# Mutations in a minibinder against an OmpR/PhoB-type domain

## The starting design

The starting design is a 92-residue helical minibinder directed at a bacterial OmpR/PhoB-type domain-containing protein. All structures and effects described here come from computation, and none has been measured by experiment.

Target sequence: MTDAPGTRLTCGSIVLDTERRLLTCRDGPHHLTPKESQLLEAFLRHQGQVLSRQFLMKLVWDTDFVQDTRTLEVHVHWLRQKIESGTGAPHMIHTVRGVGYVFRPDGAPPEGLATPSDRQ

Starting binder sequence: MSKVELFREYLKKKAKKSAKEYAEVAKKVYKETGSIEKARRKFKRQAGRSLFLIFDFQAENNVPFTPEEYDEVEEVLDEVMEEYFEKGVVNQ

Modelled complex:
Amino acid sequence: MTDAPGTRLTCGSIVLDTERRLLTCRDGPHHLTPKESQLLEAFLRHQGQVLSRQFLMKLVWDTDFVQDTRTLEVHVHWLRQKIESGTGAPHMIHTVRGVGYVFRPDGAPPEGLATPSDRQ
Amino acid sequence: MSKVELFREYLKKKAKKSAKEYAEVAKKVYKETGSIEKARRKFKRQAGRSLFLIFDFQAENNVPFTPEEYDEVEEVLDEVMEEYFEKGVVNQ
């Protein structure tokens, strides 16, 4: 999944060079801000794991204050625009309502977010 | 004046009271522990409460930030808050 810790992370169509903050994805390379890069790195290193808003706010913004997480929300939005753009691109970053976010490179929703099974 | 310079002036006015309160808390940590690093960590974690001012500024001025502009204003926020920490805790 990744070549080596701390340098380049590869997951599906995504390659993140953490030193250069350079994202390569379907629509070409993007230079990321430090916070965008740190947030994406967290998702790539914790694929399939639900990362709470508290965890992400502390990890990226070094704060325990989570009554207003709009900075996290806007950064997730910007990442989605870069990695989920284009017709047919999978929805990789999933919101876990009331908790946080989970990254799945194949676009499959996490088990807790799947449409409730049909009881028919 | 640039959006970033406008934000800096906005922040100095809007965050003054809260930044001084955070500095008072940090000063108590410094007195209790003898550690400026613990005091700074406490201050920085509280200063994260001021991130909402970026959104208030955008709303009041009807000017959304690009990702790069947002990164710049976060740096400005860190700079201004560090000035308050220095004045309130280090330069006592």

The binder meets the target with its second and third helices. On helix 2, R45 forms salt bridges with target loop residues D62 and D64 and a backbone hydrogen bond with target T63, while lying near the like charge of target K58. Binder R49 rests against target F65, L51 against target W61, and F55 against target R70 and T71.

On helix 3, P67 touches target W78, and D71 touches target T33. Binder Y70 hydrogen-bonds to target T71 and lies against target H75 and W78. Binder E74 pairs with target K35 and hydrogen-bonds to target W61 and T71.

Mutations always refer to the binder. Each variant is compared with the parent sequence, the best design up to that point.

## G48L, L51S and Y70D

G48L, L51S and Y70D together are predicted to reduce binding greatly, and the variant has no reliable placement on the target. Binder G48, which grazes target T63 and F65, gains bulk, while serine offers target W61 less nonpolar surface than leucine. Aspartate removes the ring lying against target H75 and W78. Any of these could be responsible.

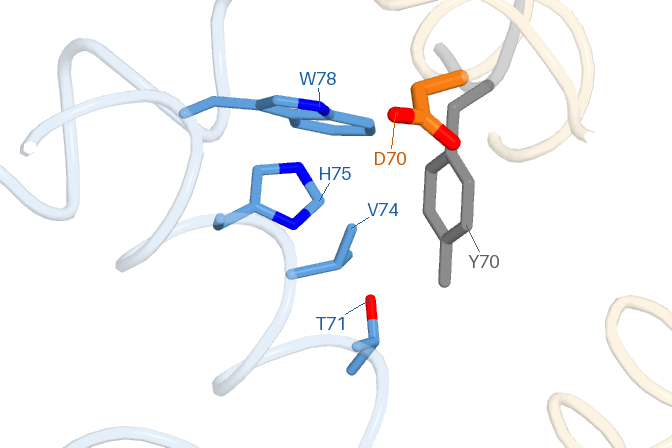
Y70D, overlaid on the parent's pose, near target T71, V74, H75 and W78, with the old side chain gray, the new one orange and target residues blue. Here and below, any dashes link polar atoms that lie close in one sampled model; the description keeps to bonds found in a majority of the models.

## K44R

Modelled with the target, the K44R variant seems no different as a binder. Both lysine and arginine at this helix 2 position only brush target D62, and the charge is conserved. Nearby, binder R41 gains a salt bridge to target D62 without evident benefit. The parent sequence stays.

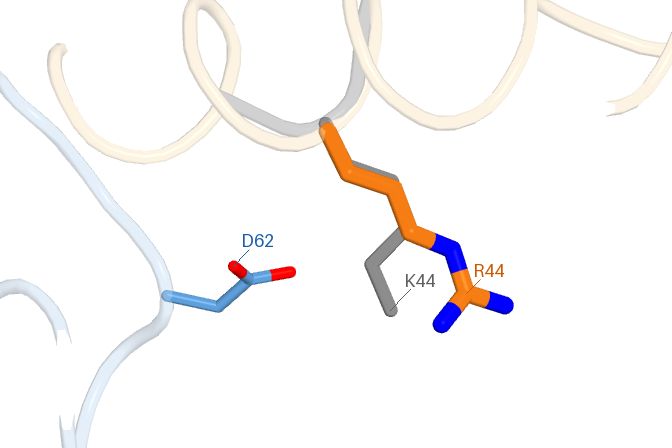
K44R beside target D62.

## R45K, F55Y and V80I

What R45K, F55Y and V80I produce is much weaker predicted binding, with no settled pose. Lysine keeps the charge at binder position 45 but lacks the broad guanidinium group suited to bridging target D62 and D64. Tyrosine adds a hydroxyl to the ring against target R70 and T71, while binder V80, on helix 3, has no lasting target contact. Their effects cannot be separated.

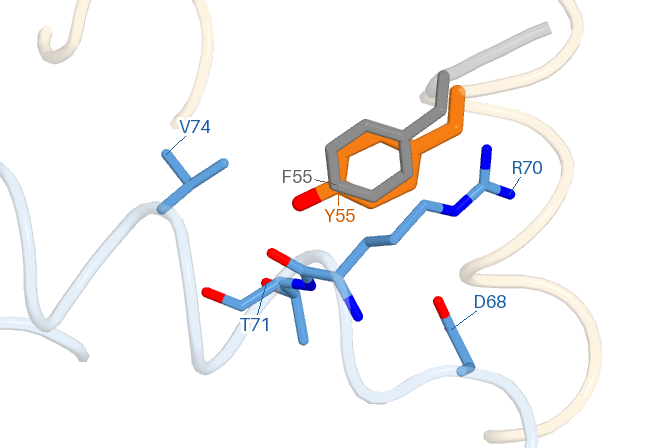
F55Y with target D68, R70, T71 and V74.

## F55W, F65M and P67L

With F55W, F65M and P67L, the predicted interaction is greatly weakened, and the complex cannot be modelled with confidence. Tryptophan may be too large for the space beside target R70 and T71. The other mutations alter the binder's approach to target W78, which loop residue F65 skims and P67 lies against. Losing the rigid proline could also unsettle the start of helix 3.

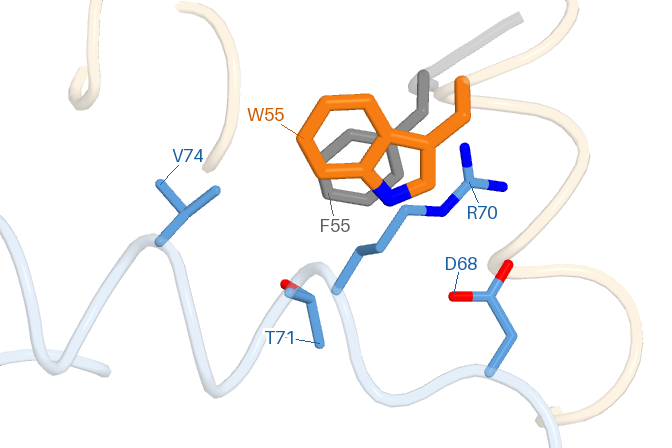
F55W with target D68, R70, T71 and V74.

## R49M

The prediction for R49M is a large reduction in binding. Methionine still rests on target F65, and binder F55 and Y70 even add packing against target V74 and T71, respectively, so the contacts do not explain the loss. Arginine's charge may suit this acidic loop, or its guanidinium may interact favorably with the aromatic ring.

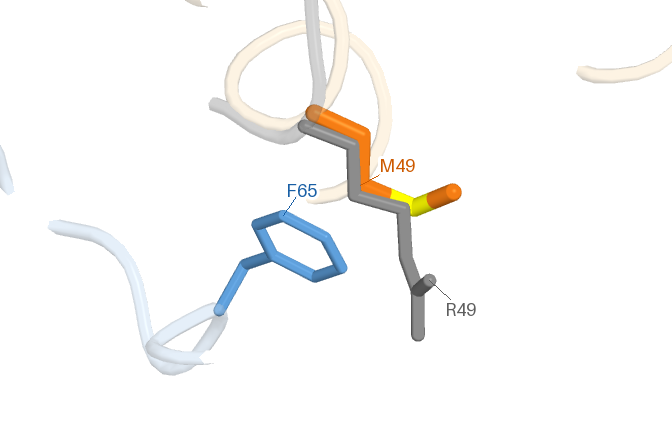
R49M beside target F65.

## K44Q, R49K and Y70N

The variant carrying K44Q, R49K and Y70N appears a far weaker binder in the model, lacking a dependable pose. Glutamine removes a positive charge near target D62, and lysine shortens the side chain against target F65. Asparagine can hydrogen-bond but probably cannot replace tyrosine's reach to target T71 or its packing on target H75 and W78. No single cause is established.

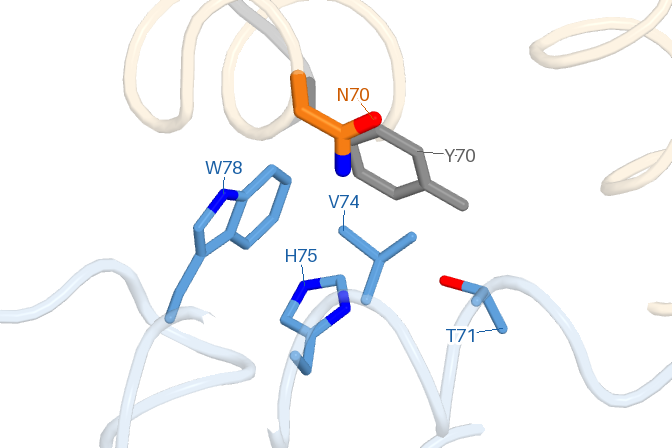
Y70N with target T71, V74, H75 and W78.

## L51E, F52Y and F55Y

L51E, F52Y and F55Y yield much weaker computed binding and no clear docking position. All make helix 2 more polar. Glutamate puts a charge where leucine covers target W61, a plausible penalty. Hydroxyls are also added to binder F52, which skims target D68 and R70, and to binder F55, so the glutamate cannot be singled out.

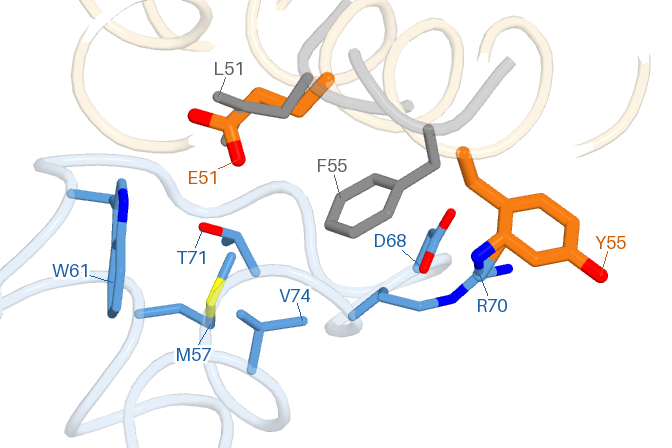
L51E and F55Y with target M57, W61, D68, R70, T71 and V74.

## D71N

In the D71N variant, the predicted interaction is strengthened. Asparagine touches target T33 just as aspartate does, and binder E74 loses its hydrogen bond to target T71, so the contacts offer no explanation. A neutral amide may be cheaper to bury against threonine than a carboxylate. This variant becomes the parent sequence.

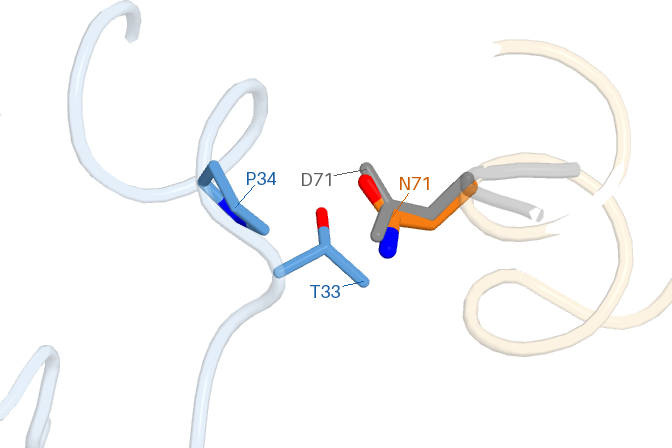
D71N beside target T33 and P34.

## R45Y, E68R and Y70K

R45Y, E68R and Y70K are expected to reduce binding sharply, and no trustworthy pose emerges. Tyrosine cannot form the salt bridges that binder R45 makes with target D62 and D64. Lysine replaces the aromatic ring against target H75 and W78, and E68R reverses a charge that only grazes target T33. Both helices change at once, so the cause remains open.

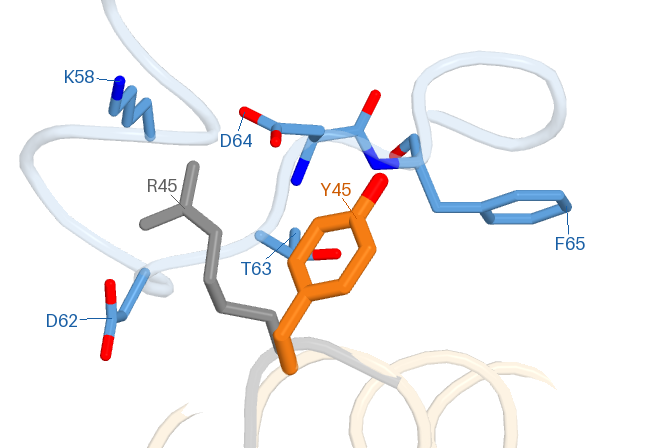
R45Y, overlaid on the parent's pose, with target K58, D62, T63, D64 and F65.

## E21K

The modelled E21K variant seems to bind about as well as the parent sequence. Neither side chain at this helix 1 position makes steady contact with the target, which probably explains why reversing the charge matters little. The mutation is not kept.

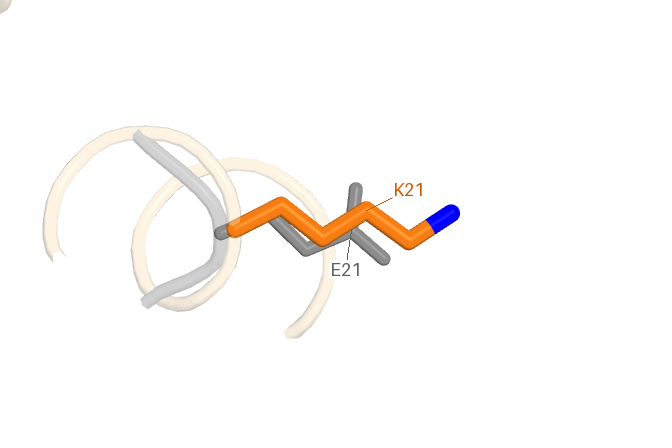
E21K, with no target residue close enough to be drawn.

## P64E, V73A and L77M

What P64E, V73A and L77M produce is tighter predicted binding. Binder position 64 lies in the loop before helix 3, and positions 73 and 77 lie within that helix. None makes steady target contact before or after mutation. The gain may be indirect, through loop flexibility or helix packing, and cannot be assigned to one mutation. All three join D71N in the parent sequence.

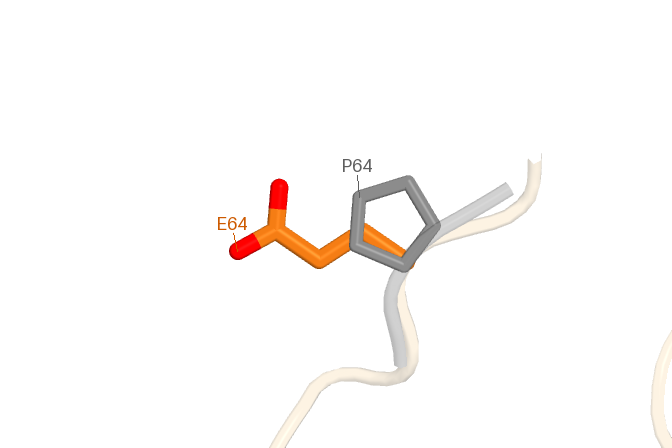
P64E, with no target residue close enough to be drawn.

## R41N, R49M and F55E

With R41N, R49M and F55E, the computed interaction is weakened. Binder R41 pairs with target D62 in the current parent sequence, and asparagine loses that link. Methionine stays on target F65. Glutamate at position 55 still touches target R70 but gives up phenylalanine's packing on target T71 and V74.

Elsewhere, binder R45 loses its salt bridge to target D64, its hydrogen bond to target T63 and its packing on target D62. New contacts, including a salt bridge from binder D56 to target R70, apparently fail to compensate. R49M is unfavorable alone in an earlier parent sequence, but its share here is unknown.

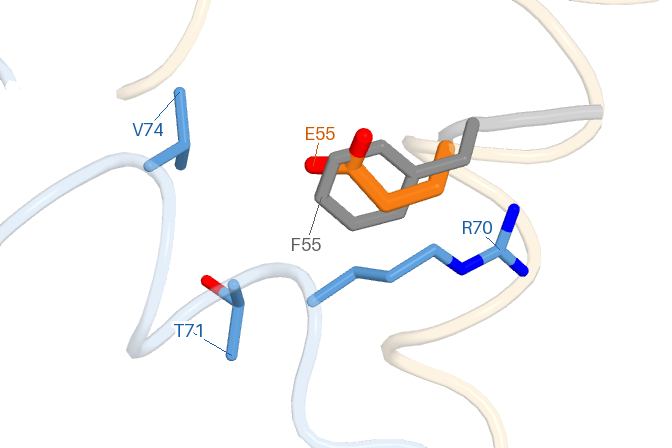
F55E with target R70, T71 and V74.

## R45Y

On its own, R45Y is predicted to reduce binding. Tyrosine keeps the packing against target D62 but loses the salt bridges to target D62 and D64 and the backbone hydrogen bond to target T63. This polar network seems to be worth more than any relief from repulsion by target K58.

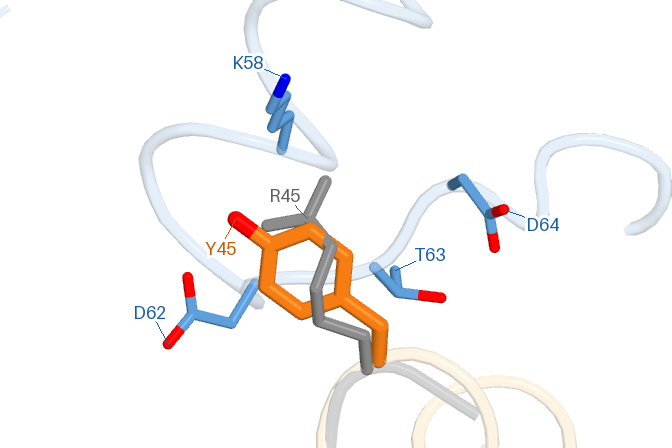
R45Y with target K58, D62, T63 and D64.

## R49K, Y70R and E74D

The R49K, Y70R and E74D variant is modelled as a far weaker binder, with its position on the target uncertain. Lysine again replaces the arginine on target F65. Y70R removes the ring that now lies against target V74 as well as H75 and W78. Aspartate keeps the charge at binder position 74 but may be too short to reach target K35 and W61. Each could contribute.

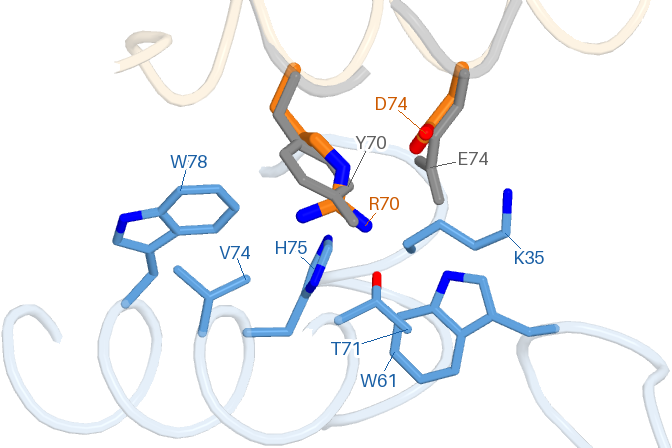
Y70R and E74D, overlaid on the parent's pose, with target K35, W61, T71, V74, H75 and W78.

## R41N

R41N alone leaves predicted binding essentially unaltered. The salt bridge to target D62 disappears, and asparagine finds no steady partner. That bridge seems dispensable, perhaps because binder R45 already engages the same aspartate. R41N is therefore unlikely to drive the loss seen alongside R49M and F55E. The parent sequence stays.

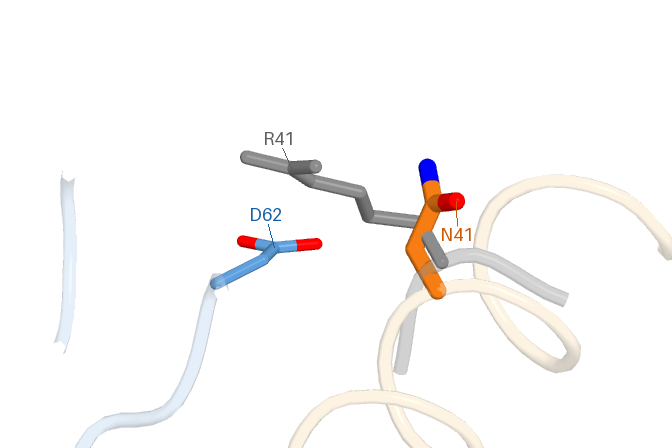
R41N near target D62.

## R45W, R49K and E74K

With R45W, R49K and E74K, the interaction is predicted to be greatly weakened, and no convincing complex forms. Tryptophan cannot supply the charge that pairs with target D62 and D64, and the side chain on target F65 changes too. E74K places a positive charge where glutamate pairs with target K35, probably turning attraction into repulsion. The individual costs are unresolved.

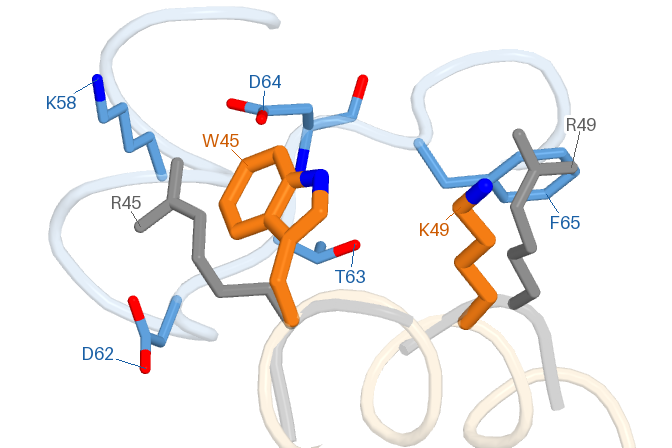
R45W and R49K, overlaid on the parent's pose, with target K58, D62, T63, D64 and F65.

## The final design

The best design carries P64E, D71N, V73A and L77M. Its interface is modelled with confidence, and it is predicted to bind far better than the starting design. Of the mutated positions, only 71 makes steady contact with the target.

Final binder sequence: MSKVELFREYLKKKAKKSAKEYAEVAKKVYKETGSIEKARRKFKRQAGRSLFLIFDFQAENNVEFTPEEYNEAEEVMDEVMEEYFEKGVVNQ

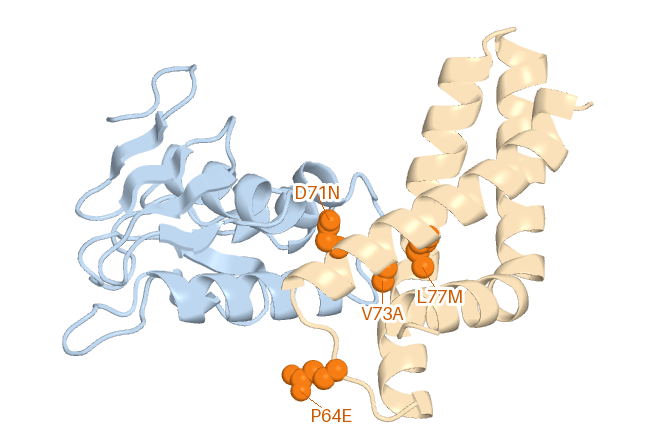
The final complex, with the target pale blue, the binder pale orange and side chains that differ from the start shown as orange spheres.

## What the predictions favor

At the target's acidic loop, the predictions favor arginine at binder position 45, pairing with target D62 and D64, and at position 49, resting on target F65. Single mutations to tyrosine and methionine, respectively, support both choices. Neutral asparagine is preferred to aspartate at binder position 71, beside target T33.

The rest of the interface relies on nonpolar packing and well-placed polar groups. Binder L51 covers target W61, F55 meets target R70, T71 and V74, and P67 touches target W78. Binder Y70 hydrogen-bonds to target T71 while lying against target V74, H75 and W78, and binder E74 reaches target K35 and W61. These residues are changed only in combinations, so the evidence for each is less direct.

Binder positions 21, 41 and 44 tolerate the single mutations tried, and changes in and just before helix 3 can help without touching the target. The predictions argue against removing the arginines at binder positions 45 and 49 and, more tentatively, against putting polar residues at 51 or 55, losing the ring at 70, or shortening or reversing the acidic side chain at 74.